Side-chain replacements in a minibinder against a polymer-forming cytoskeletal protein

The target, a polymer-forming cytoskeletal protein from Chloroflexota: MFGREKTQKTTPVIPVAKIETIIGPNAHFQGDIQSDGGVRIDGIFEGSIDITGNLVIGEGAKLIAEVNANNISISGAIKGNISGNRVEILETGRVWGDLTINSLLLNEGAYLRGQTTMHGDIEPPLIEPPKPRPAAEPASATIVDVAPRPQADR

The starting binder, 67 residues long: GEKKVTYTLYVDIKDDDGDTYLSINLTSIDNKDTYEELLEIVEEIKESAEGEDVKEMNYTIERHEEQ

The site spanned target residues V16 to D36, together with F45. The binder's second strand paired with the target's backbone between H28 and D36, while its helix lay against target I19 to I22, N26 and F29. Every structure and every effect on binding described here was computed, not measured. Each variant was built on the best design so far, called the baseline, and compared with it.

1. Replacing D with K at binder position 53 strengthened the modelled interaction, and this variant became the baseline. Neither side chain made a lasting contact with the target from this loop. The charge reversal may have mattered at a distance, but the contacts offered no explanation.

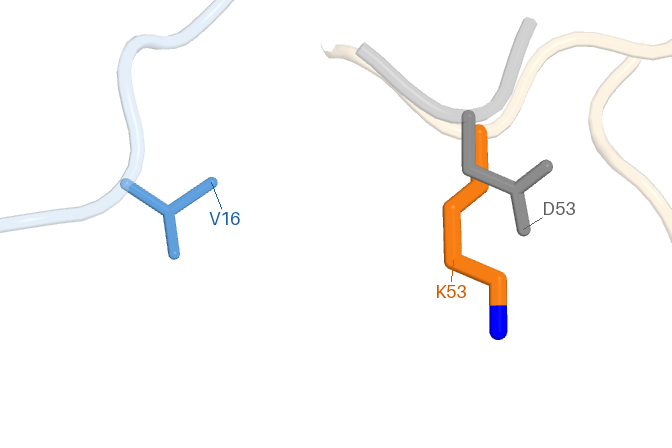
D to K at binder position 53 with target V16, showing the old side chain in gray, the new one in orange and the target in blue. In every panel, a dashed line is a polar contact in that particular model; the discussion ignores those that don't recur across predictions.

2. With S changed to R at binder position 23, the modelled interaction became far weaker, and the baseline stood. The strand's backbone hydrogen bonding to target Q34 survived, but arginine added no contact of its own. Binder E52 reached target K18, while binder I13 lost target I19 and binder L26 lost target I33. The long side chain may have disturbed the nearby hydrophobic packing.

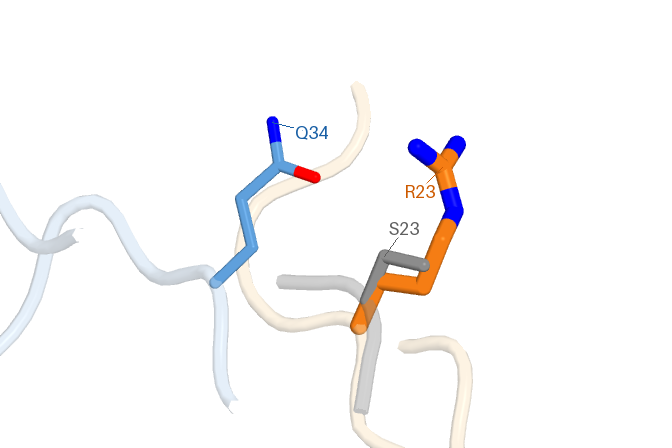
S to R at binder position 23, with target Q34.

3. The binder replacements T to W at position 27 and E to L at position 44 gave a much weaker predicted binder and were discarded. T27 had paired with the backbone of target Q30, and helix residue E44 had rested on target I22. The variant could not be placed reliably on the target, so neither replacement could be singled out.

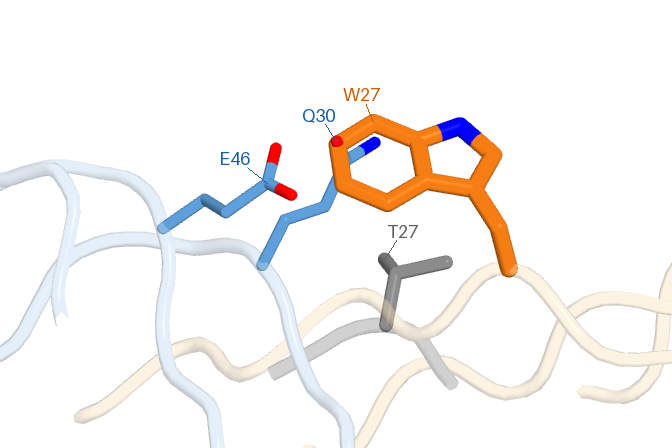
T to W at binder position 27, overlaid on the earlier pose, with target Q30 and E46.

4. Changing Y to I at binder position 21 and L to V at position 22 made the modelled interaction stronger, and both entered the baseline. The tyrosine had hydrogen-bonded to the backbone of target I19 and touched target I19, D36 and G37. Isoleucine kept only the packing and backbone pairing with D36. Valine retained the leucine's contact with target S35 and added target I19. Elsewhere, binder I13 left target I19 and binder E44 gained target E20. Beta-branched residues favor strands and may have steadied this one, although their separate contributions were unknown.

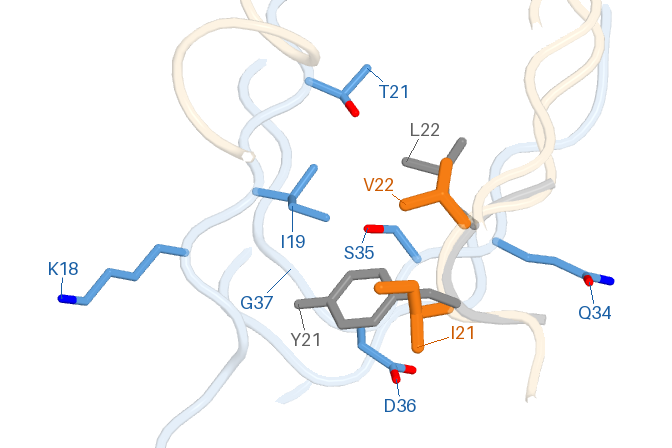
Y to I at binder position 21 and L to V at 22, with target residues including I19, S35 and D36.

5. A variant with E to M at binder position 37 and I to Y at position 45 was expected to be a weaker binder and was dropped. Methionine touched target N26 and A27, as glutamate had. Tyrosine kept the isoleucine's contact with target T21, adding a hydrogen bond to it and packing against target I19. However, the binder shifted: its I24 lost target T21, and its E44 and S48 stopped packing against target E20. The larger ring may have displaced the helix, but it was not tested alone.

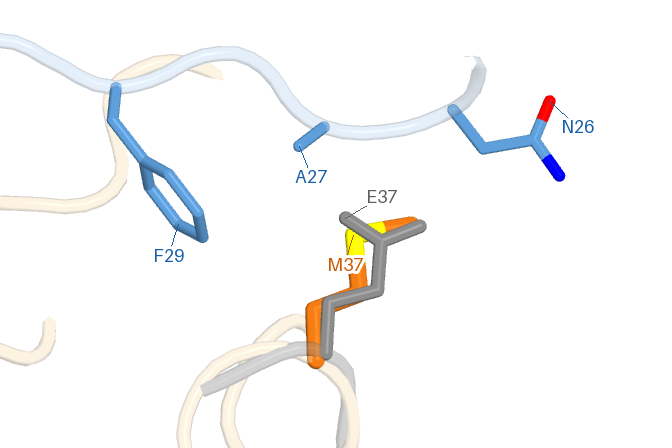
E to M at binder position 37, with the old binder overlaid on the new pose and target N26, A27 and F29.

6. V to R at binder position 22, with E to D at position 44, weakened the modelled interaction greatly, and neither was kept. Arginine gave up the valine's contact with target I19 and formed salt bridges with target E20 and D36, while the shorter aspartate only grazed target E20 and I22. The binder moved, bringing its E52 near the similarly charged target D36. Binder I24 and I45 lost target T21, and binder S48 lost target I19. The new salt bridges apparently could not repay the lost packing.

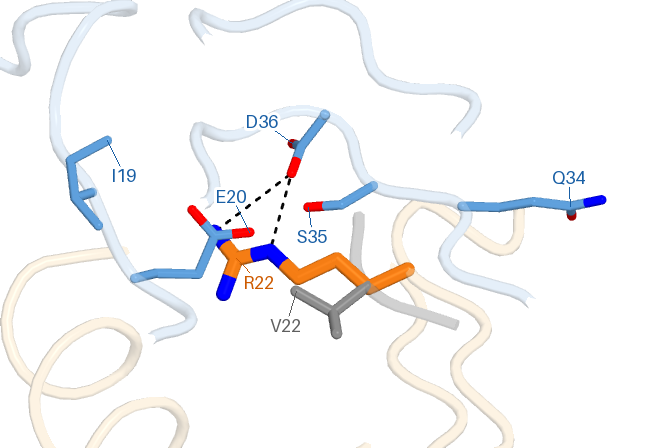
V to R at binder position 22, with target residues including I19, E20 and D36.

7. Replacing N with R at binder position 25 left the modelled interaction about the same, so the asparagine stayed. It had hydrogen-bonded to both the side chain and the backbone of target D32. Arginine preserved the strand pairing, formed a salt bridge with D32, touched target G31 and hydrogen-bonded to target Q30. One set of polar contacts seemed to have been traded for another of similar worth.

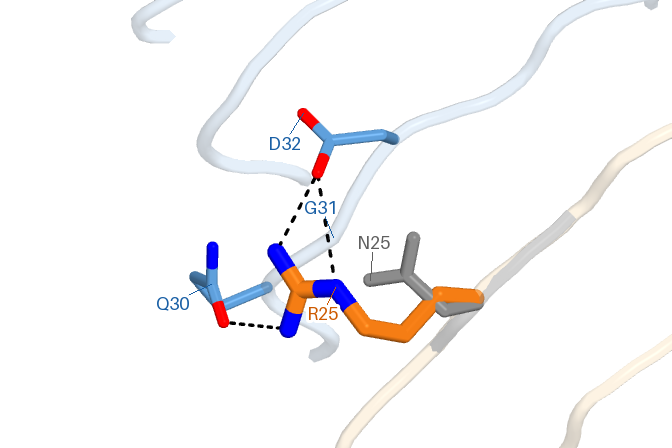
N to R at binder position 25, with target Q30, G31 and D32.

8. When S became A at binder position 48, the design was expected to be a far weaker binder and was set aside. Serine had nestled against target I19 and E20 and hydrogen-bonded to the E20 backbone. Alanine, lacking the hydroxyl, touched only I19. Binder I24 and I45 also lost target T21, and binder E44 lost target E20, suggesting that this small polar residue helped seat the helix.

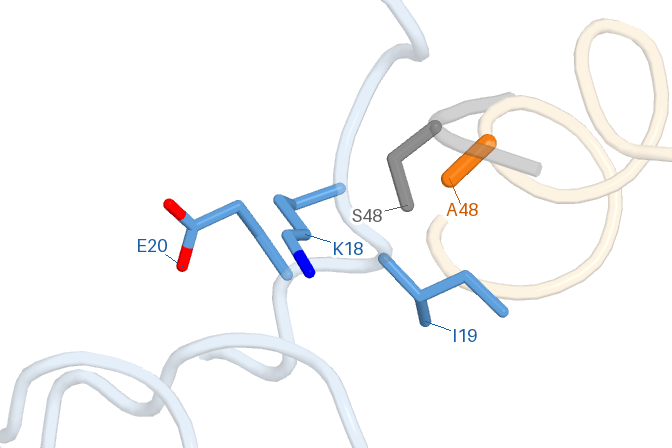
S to A at binder position 48, with target K18, I19 and E20.

9. Exchanging E for Q at binder position 37 produced a stronger modelled interaction and a new baseline. Glutamate had simply rested against target N26 and A27. Glutamine kept the A27 contact and hydrogen-bonded to the N26 backbone, plausibly because an amide can donate to a carbonyl where a carboxylate cannot. Nearby, binder S28 gained a hydrogen bond to the backbone of target H28, while binder I29 let go of target H28 and Q30.

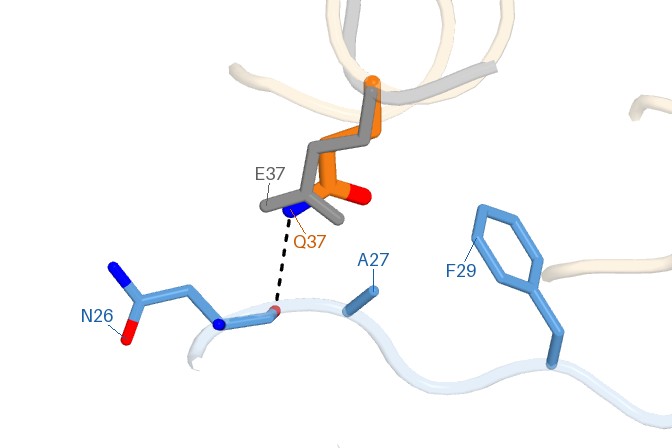
E to Q at binder position 37, with target N26, A27 and F29.

10. I to L at binder position 41 made the modelled interaction weaker, so isoleucine was retained. This helix residue had packed against target F29, whereas leucine touched target T21 instead, and binder E44 lost target E20. The two side chains are equal in size, so the position of the branch probably mattered for the fit against the ring.

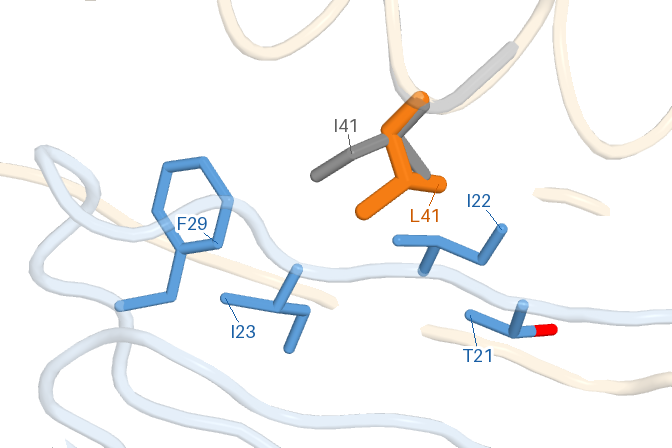
I to L at binder position 41, with the old binder overlaid on the new pose and target T21, I22, I23 and F29.

11. Together, I to V at binder position 29 and M to F at position 57 made little difference to the modelled interaction, and neither was adopted. Position 57, in the third strand, had no persistent target contact with either residue. Unlike the baseline isoleucine, valine paired with the backbone of target H28 and touched target H28, F29 and Q30. Binder T34 and Q37 also reached target F29, but binder S28 lost its hydrogen bond to target H28, perhaps offsetting these gains.

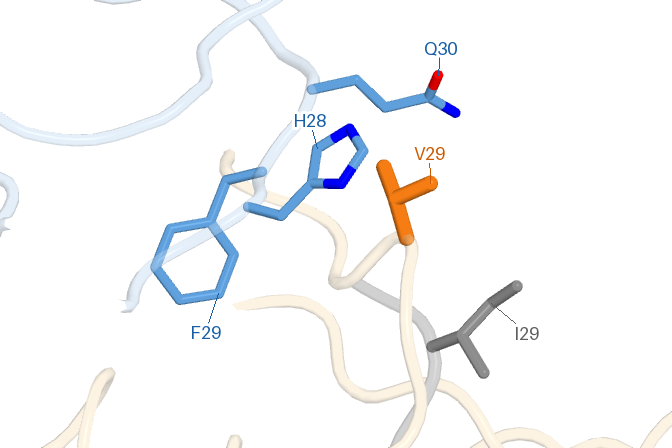
I to V at binder position 29, with the old binder overlaid on the new pose and target H28, F29 and Q30.

12. The replacement of Q by N at binder position 37 gave a weaker expected binder, and glutamine remained. Asparagine touched target F29 but lost target A27 and the hydrogen bond to the target N26 backbone. Binder I29 regained target H28 as binder S28 lost its bond there. With one methylene fewer, the amide was probably too short to reach N26.

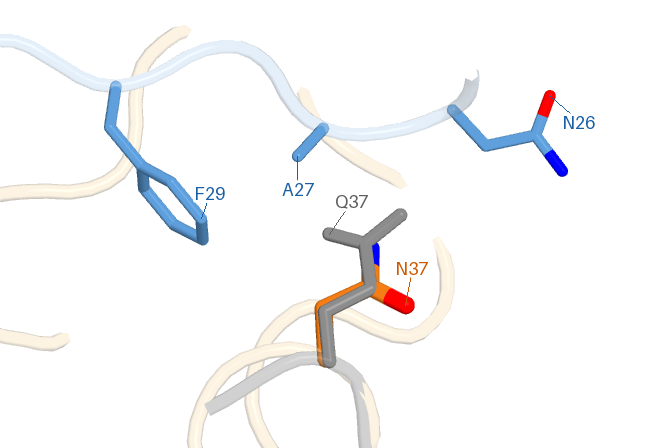
Q to N at binder position 37, with target N26, A27 and F29.

13. On its own, I to V at binder position 29 left predicted binding essentially unchanged and was not carried forward. The binder shifted, and valine again paired with target H28 and touched target F29 and Q30. Binder Q37 gained target F29, while binder S28 again lost its bond to target H28. This end of the strand seemed to have two comparable arrangements.

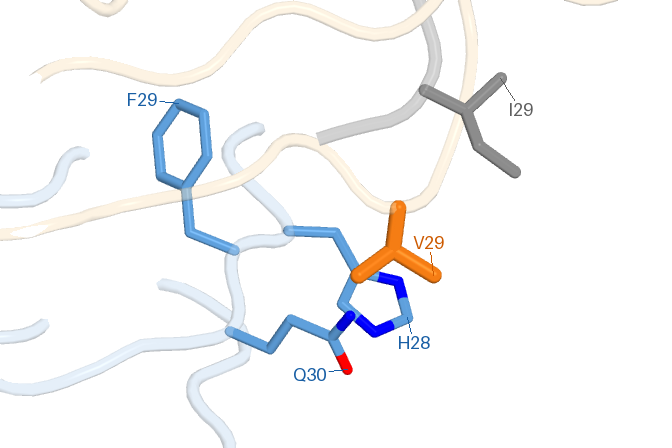
I to V at binder position 29, with the old binder overlaid on the new pose and target H28, F29 and Q30.

14. Changing S to E at binder position 48 left the modelled interaction much weaker, so serine was kept. Glutamate preserved the packing against target I19 and E20, and even a hydrogen bond to the E20 backbone, but put a negative charge beside that acidic residue. Binder I13 gained target I19, and binder I29 replaced S28 in bonding to target H28. As with alanine, binder E44 lost target E20 and binder I45 lost target T21. The position appeared to need a small, uncharged side chain as well as a hydrogen bond.

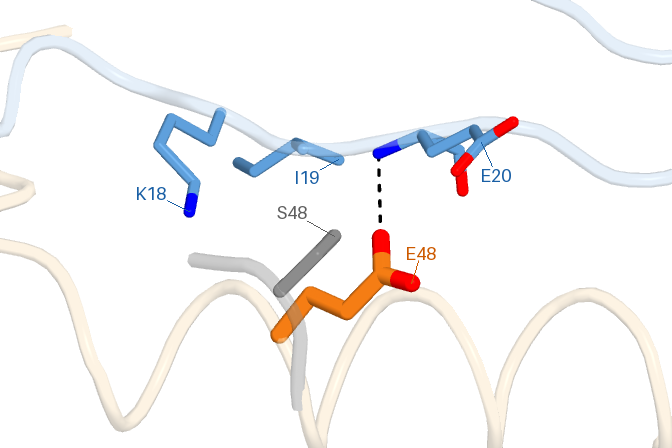
S to E at binder position 48, with target K18, I19 and E20.

15. Combining L to W at binder position 38 with I to S at position 45 yielded a far weaker expected binder, which was discarded. In the baseline, these helix residues had packed against target F29 and T21, respectively. The model found no dependable arrangement for the new complex. Crowding at the first position, a cavity at the second, or both could have been responsible.

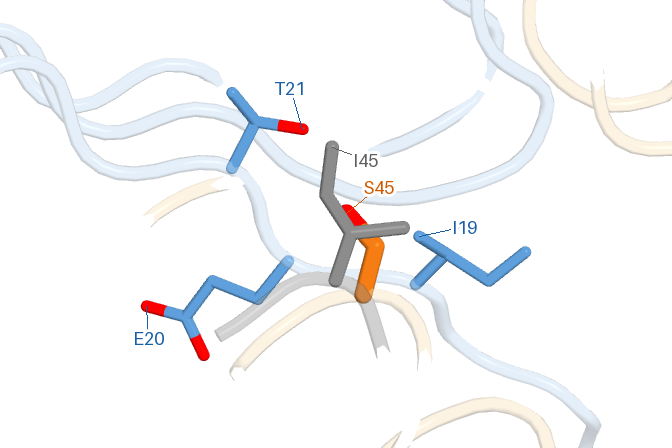
I to S at binder position 45, with target I19, E20 and T21.

16. With I changed to L at binder position 13, the modelled interaction grew weaker, and the baseline was kept. Both side chains only brushed target I19 from the first strand, so the contacts did not account for the difference.

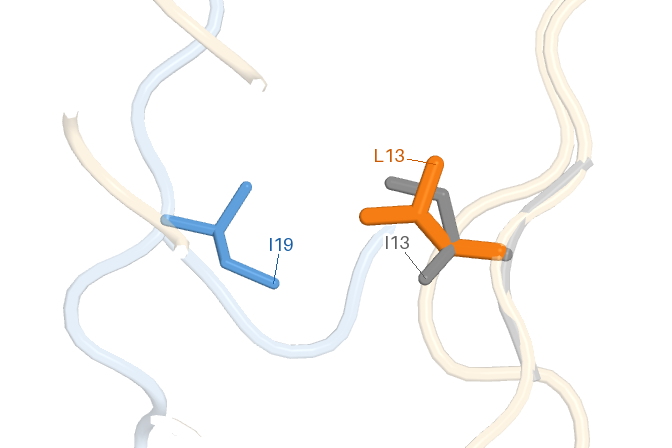
I to L at binder position 13, with the old binder overlaid on the new pose and target I19.

The best design was variant 9, which carried Y to I at position 21, L to V at 22, E to Q at 37 and D to K at 53. Its interface was confidently modelled, and it was expected to be a far stronger binder than the starting design.

Its sequence: GEKKVTYTLYVDIKDDDGDTIVSINLTSIDNKDTYEQLLEIVEEIKESAEGEKVKEMNYTIERHEEQ

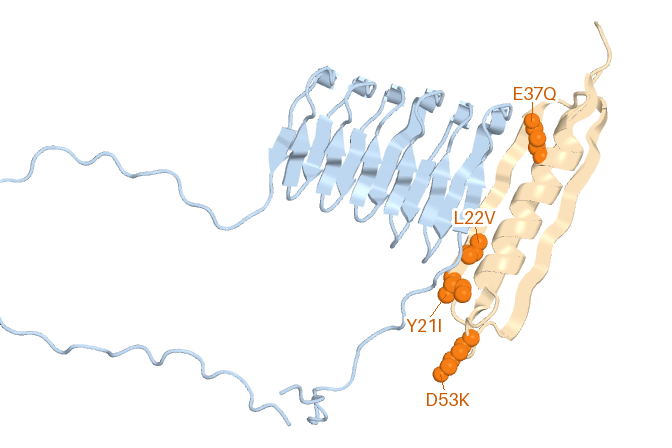
The final complex, with the target in pale blue, the binder in pale orange and the side chains that differ from the start as orange spheres.

Overall, the predictions favored a binder strand paired with the backbone of target Q30, D32, Q34 and D36, with hydrophobic side chains covering the adjoining surface. Binder I24 met target T21 and I33, and binder L26 met target I23, F29, I33 and F45. Beta-branched I21 and V22 were favored as a pair. In the helix, binder L38 and I41 covered target F29, with isoleucine preferred to leucine at 41, while binder I45 covered target T21 and binder E44 lay against target E20 and I22.

The modelled interface also called for two precisely sized polar residues: binder Q37, long enough to reach the backbone of target N26, and binder S48, small and uncharged against the backbone of target E20. Lysine was preferred to aspartate at binder position 53, for no evident reason, and arginine at 25 and valine at 29 were tolerated. The predictions argued against arginine at 23, leucine at 13, asparagine at 37, and alanine or glutamate at 48. They also disfavored every paired replacement that altered 44 or 45, even when it brought new hydrogen bonds or salt bridges.